The target is a DUF2188 domain-containing protein from Catellatospora: MQRTVYRVMPAGQKWELREGERVVASHDRKEDLVNQARQTARDSKPSQLVIHDGEGRVEDESTYQDDPFPPAG

The starting design is an 88-residue minibinder: SNEALEELVKRAVELLTEEEMENVLEASKHLLPEDYKESVEKMKKWVRKSNMSEEAKKYFLEALDLVAESEGKVAEFKKLLREAIRRR

Folding the sequences together gives this model.
Amino acid sequence: MQRTVYRVMPAGQKWELREGERVVASHDRKEDLVNQARQTARDSKPSQLVIHDGEGRVEDESTYQDDPFPPAG
Amino acid sequence: SNEALEELVKRAVELLTEEEMENVLEASKHLLPEDYKESVEKMKKWVRKSNMSEEAKKYFLEALDLVAESEGKVAEFKKLLREAIRRR
């Protein structure tokens, strides 16, 4: 299944929300950008949101879709 | 505490087959920090229905009870899960 991938990444003294390589939003405060990113991902299902820490490492990866969790086994 | 969560995750992952590790890792991405209580309850139901051993289920259900205590523990659980799986 093709999913839209969004990333919250540090960019100098700010934070950027990227869809692939395209910057679609930025904020000075990570919390504000993360709130916007979550709404954006929910509105663009199926999607993934990858949140990076200030050092560029993956802090969290979340999948947004209308269907329930994947098959249990 | 974080140490208890880490130990439970490590014990659970040690009991999984490769297929079970792939399935639980994918399921964990559906845990949403912003909806952690609802997400945790859904993941507990997923764990109960899975084919993993009863011992592995016990460890994951105990871990998920700790995750349900605070918003910040979802991301930590996912990180610990990724790390434990990578080490196998």
């Amino acid at each position: 299944m093709q999913r839209t991938v969004y990333r919250v990444m540090p960019a100098g003294q700010k934070w950027e929300l990227r869809e692939g390589e395209r910057v679609v939003a930025s904020h000075d405060r990570k919390e504000d950008l993360v709130n916007q990113a979550r709404q954006t991902a929910r509105d663009s299902k199926p999607s993934q949101l990858v949140i990076h820490d200030g050092e560029g490492r993956v802090e969290d990866e979340s999948t947004y879709q209308d269907d329930p969790f994947p098959p249990a086994g | 505490s974080n140490e208890a969560l880490e130990e439970l995750v490590k014990r659970a992952v040690e009991l999984l087959t490769e297929e079970e590790m792939e399935n639980v890792l994918e399921a964990s991405k559906h845990l949403l920090p912003e909806d952690y209580k609802e997400s945790v309850e859904k993941m507990k139901k997923w764990v109960r229905k899975s084919n993993m051993s009863e011992e592995a289920k016990k460890y994951f259900l105990e871990a998920l009870d700790l995750v349900a205590e605070s918003e910040g523990k979802v991301a930590e659980f996912k990180k610990l899960l990724r790390e434990a799986i990578r080490r196998r």

The site spans a target strand (D60 to Y64), the proline-rich loop after it, and the helical residues R38 and R42. All structures and effects here are computed, not measured, with each outcome drawn from a comparison of predicted interfaces.

## Candidate 1: K78L

K78L, in binder helix 5, is predicted to destabilize the complex severely. The lysine forms a salt bridge with target D60 and hydrogen bonds to S62 and the E61 backbone. Leucine can make none of these, and the variant cannot be placed reliably.

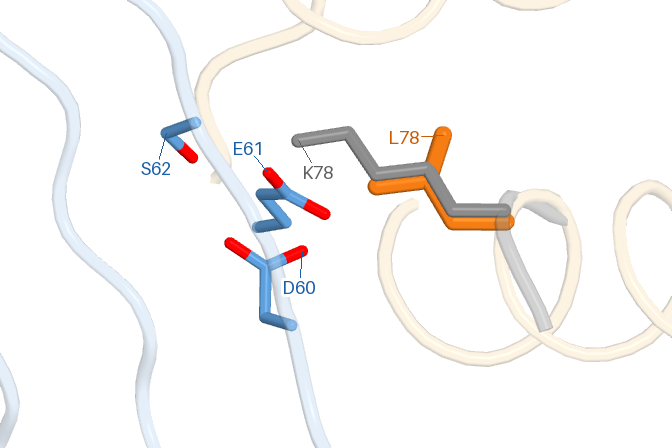
K78L overlaid on the earlier pose near target D60, E61 and S62, with the old side chain gray, the new one orange and target residues blue. The close-ups each come from a single predicted structure, whose polar contacts are dashed; a bond that most other predictions lack is treated as absent in the text.

## Candidate 2: K78Q

K78Q also gives a far poorer predicted binder, with no dependable pose. Glutamine can hydrogen bond but is neutral, which suggests that lysine's charge or reach matters here.

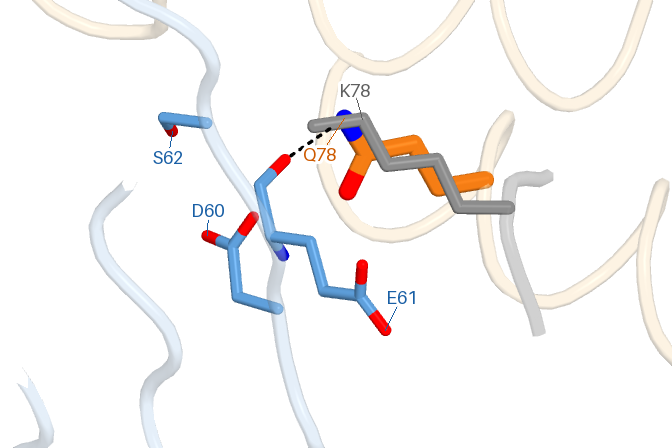
K78Q beside target D60, E61 and S62.

## Candidate 3: H30K

The predicted effect of H30K, in helix 2, is strongly negative. Histidine rests against target T63, Q65 and P70. A flexible, charged chain may substitute badly for its compact ring, though the new pose is too uncertain to tell.

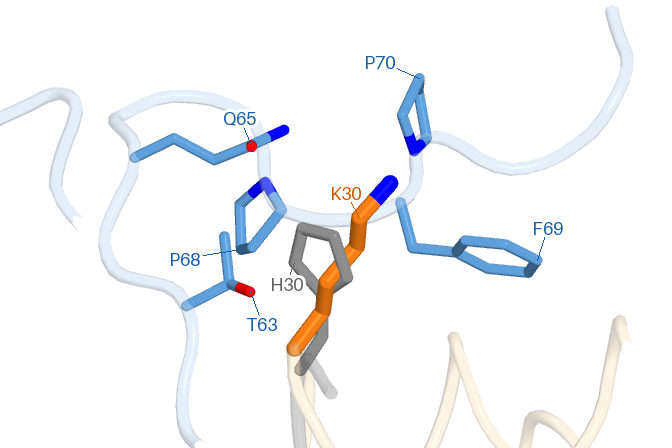
H30K with target T63, Q65 and P68 to P70.

## Candidate 4: K29Q

K29Q, also in helix 2, leaves predicted binding about unchanged and is not kept. A salt bridge to target E61 gives way to hydrogen bonds with Q48 and E61, apparently an even trade, while the backbone bond to T63 persists.

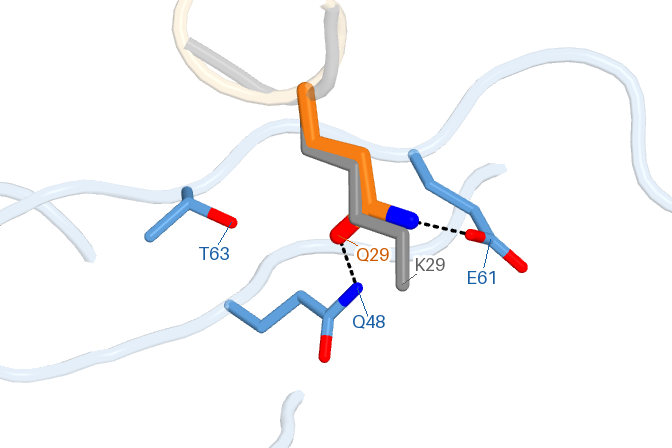
K29Q near target Q48, E61 and T63.

## Candidate 5: P33S

P33S, in the loop after helix 2, is predicted to stabilize the complex and enters the working design. Both residues only graze the target, but binder R82 gains a hydrogen bond to the target's E59 backbone. Removing the rigid proline may let the binder settle differently.

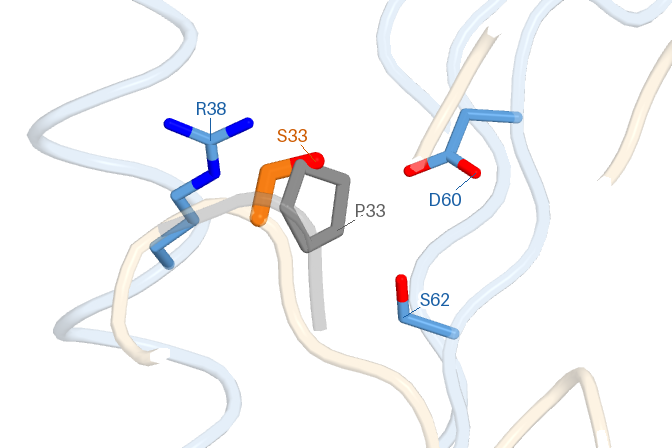
P33S near target R38, D60 and S62.

## Candidate 6: L32K

In the same loop, L32K makes a poorer predicted binder. Lysine keeps leucine's contact with target Y64, touches S62 and bonds to the T63 backbone, but binder E34 no longer lies against Y64. The added contacts may not repay disturbed packing around that ring.

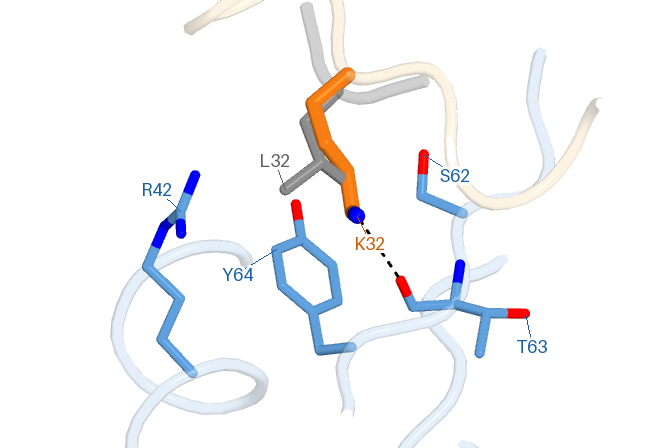
L32K among target R42, S62, T63 and Y64.

## Candidate 7: K29A

K29A has a negative predicted effect. The backbone bond to target T63 survives, but alanine cannot reach E61. Since glutamine is tolerated, the position seems to need a long polar side chain more than a charge.

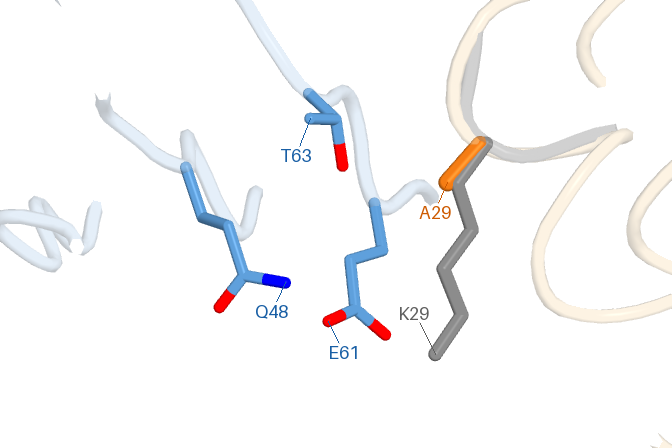
K29A with target Q48, E61 and T63.

## Candidate 8: E34G

The loop substitution E34G is predicted to destabilize the complex. Glutamate forms salt bridges with target R38 and R42 and a hydrogen bond to Y64, whereas glycine holds no lasting contact. Binder R82 also loses its bond to target E59, and new contacts from binder H30, L32 and S33 apparently fail to compensate.

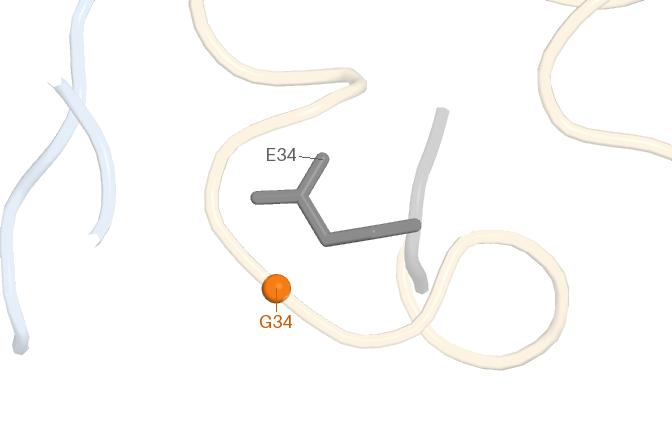
E34G, with the earlier binder overlaid on the new pose and no target residue near enough to draw.

## Candidate 9: E34R

E34R yields a far poorer predicted binder that has no reliable placement. Reversing the charge beside target R38 and R42 probably turns attraction into repulsion, which would explain why it fares worse than glycine.

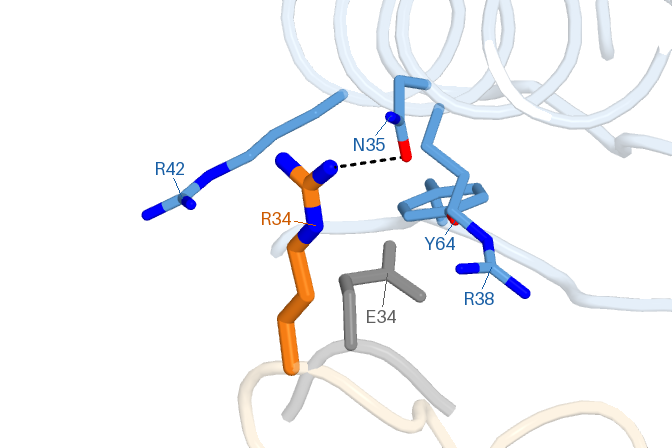
E34R with target N35, R38, R42 and Y64.

## Candidate 10: V24I/K42S/K49N/M52L

The predicted effect of V24I/K42S/K49N/M52L is positive, and all four join the working design. In helix 3, S42 touches target F69 as the lysine did, and N49 now brushes A72. Positions 24 (helix 2) and 52 (a loop) make no stable target contact before or after. Binder H30 gains a hydrogen bond to the F69 backbone, but no single substitution can take the credit.

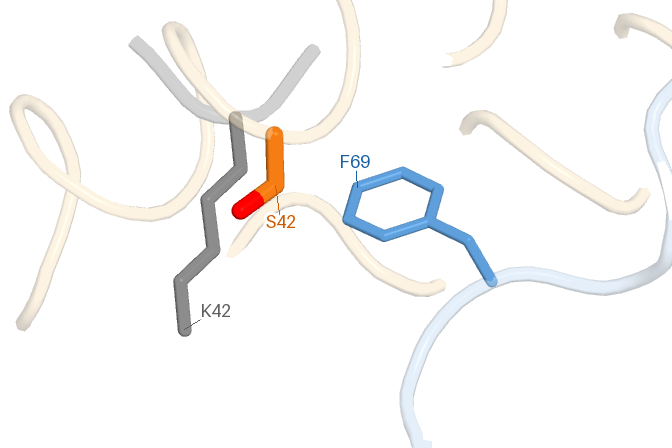
K42S beside target F69.

## Candidate 11: S33P

Restoring proline with S33P is predicted to destabilize the complex. Position 33 still only skims the target, but binder A27 loses contact with target P70, and binder W46 with P71. Again, the effect looks indirect, perhaps transmitted through loop shape.

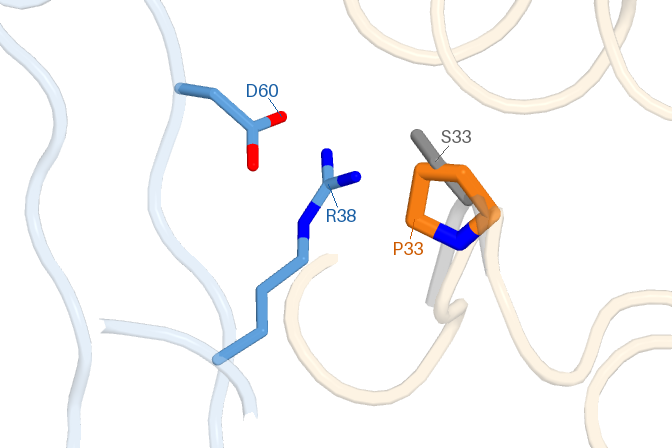
S33P near target R38 and D60.

## Candidate 12: S50W

S50W, in the loop after helix 3, is predicted to be roughly neutral and is set aside. Tryptophan leans on target A72, which serine hardly reaches, but the loss of binder A27 and W46 contacts with target P70 and P71 may offset this.

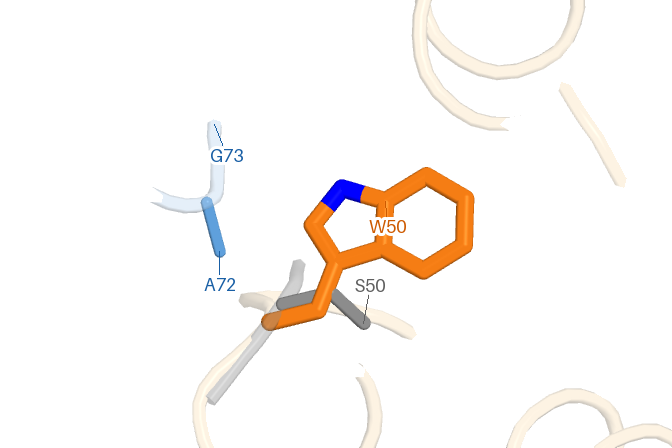
S50W beside target A72 and G73.

## Candidate 13: S33K

With S33K, the design is a poorer predicted binder. Where serine makes only glancing contact, lysine presses against target R38, probably at an electrostatic cost. Binder A27 and H30 also lose contacts with the target loop, including the bond to the F69 backbone.

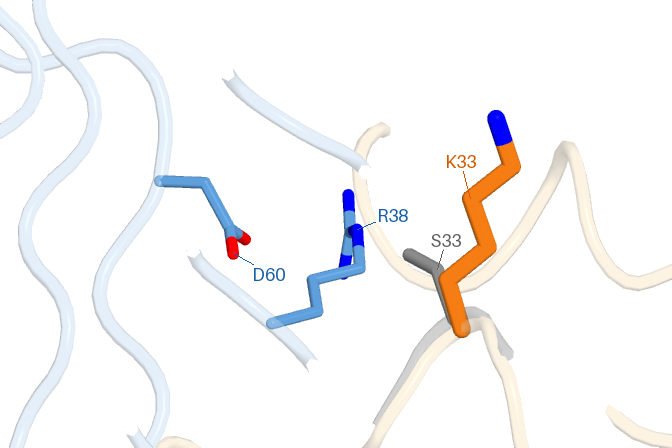
S33K with target R38 and D60.

## Candidate 14: A27V/H30E/L32V/W46Y

A27V/H30E/L32V/W46Y is predicted to destabilize the complex greatly. In helix 2, V27 adds contact with target F69, while E30 loses P70 and trades the F69 backbone bond for one to Q65. V32 still meets target Y64, and Y46, in helix 3, lacks tryptophan's F69 contact and P70 backbone bond. Binder D35 gains a salt bridge to target R42. These mixed changes do not explain so large a drop.

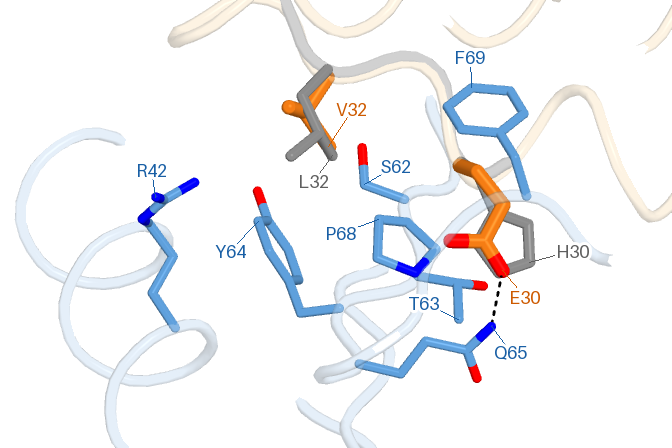
H30E/L32V with target R42, S62 to Y64, Q65, P68 and F69.

## Candidate 15: W46Y

W46Y alone gives a better predicted binder and becomes the working design. Tyrosine gives up the bond to the target's P70 backbone and contact with P71 and A72, sitting against F69 and P70. Binder A27 shifts from P70 to F69, S42 bonds to the F69 backbone, and K45 meets P70, although H30 loses its F69 bond. The smaller ring may let this loop nestle against helix 3. The previous candidate's drop thus probably stems from its other substitutions or the combination.

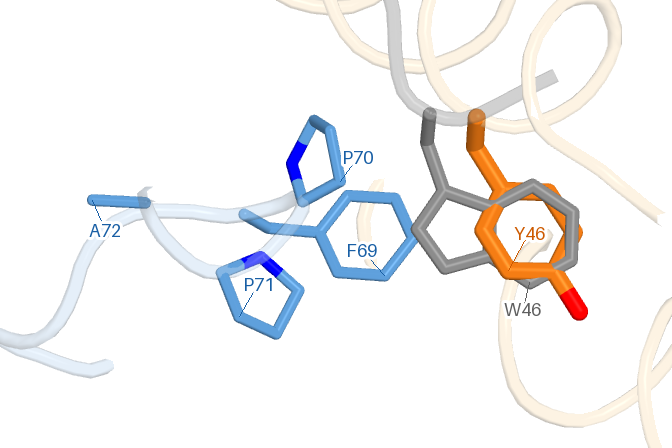
W46Y along target F69, P70, P71 and A72.

## Candidate 16: H30R/L32N/Y46W/R87K

For H30R/L32N/Y46W/R87K, the predicted effect is strongly negative. R30 adds a bond to the target's D67 backbone, but N32 loses Y64, as does the packing of binder E34. With tryptophan back at 46, the binder's S42 bond and K45 contact are gone. Position 87, in helix 5, stays out of the interface. The blame cannot be apportioned.

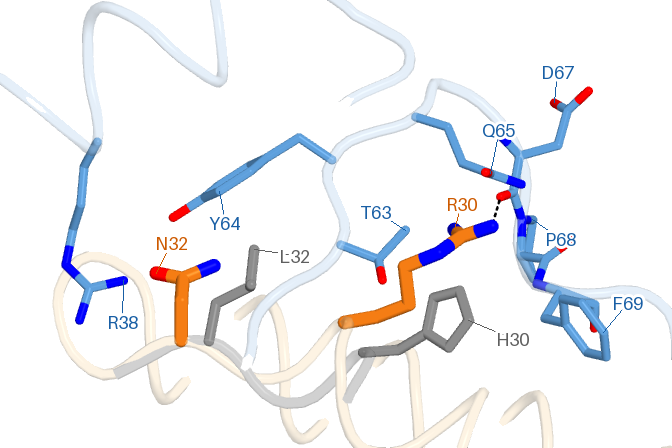
H30R/L32N with target R38, T63 to Q65 and D67 to F69.

## Candidate 17: S42E

S42E is predicted to destabilize the complex sharply. Glutamate touches target F69 but cannot donate serine's hydrogen bond, and binder K45 loses P70. Since lysine occupies this position in earlier working designs, negative charge may be more to blame than size.

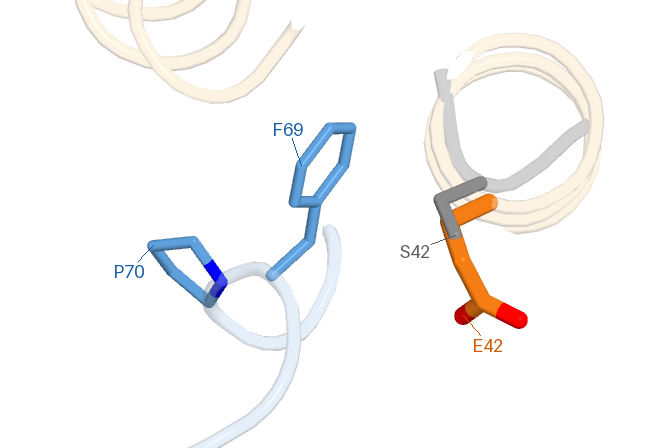
S42E beside target F69 and P70.

## The final design

Candidate 15, carrying V24I/P33S/K42S/W46Y/K49N/M52L, is the best overall and a far better predicted binder than the start: SNEALEELVKRAVELLTEEEMENILEASKHLLSEDYKESVESMKKYVRNSNLSEEAKKYFLEALDLVAESEGKVAEFKKLLREAIRRR

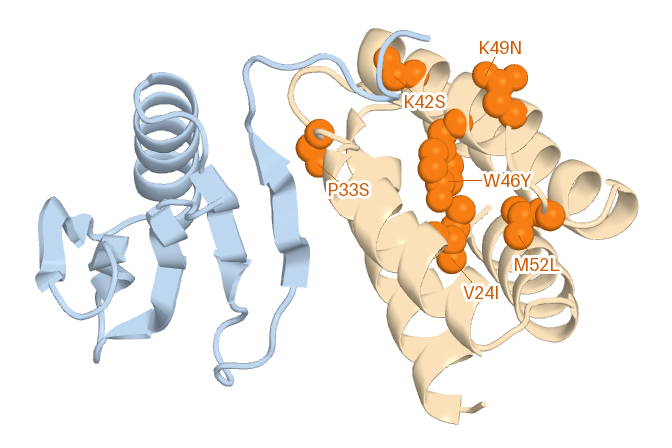
The final complex, with the target pale blue, the binder pale orange and side chains that differ from the start as orange spheres.

## What the target wants

Along the target strand, the predictions favor lysine at binder position 78 to pair with D60, and a long polar side chain at 29 to reach E61. Binder position 34 should be glutamate, facing target R38, R42 and Y64, with leucine at 32 against the same tyrosine.

At the target's F69 and P70, the predictions prefer tyrosine to tryptophan at binder position 46, supported by A27, S42 and K45. They also favor keeping histidine at 30 and using serine at 33.

The binder substitutions to avoid are leucine or glutamine at 78, truncation at 29 or 34, positive charge at 30, 32, 33 or 34, proline at 33, and glutamate at 42.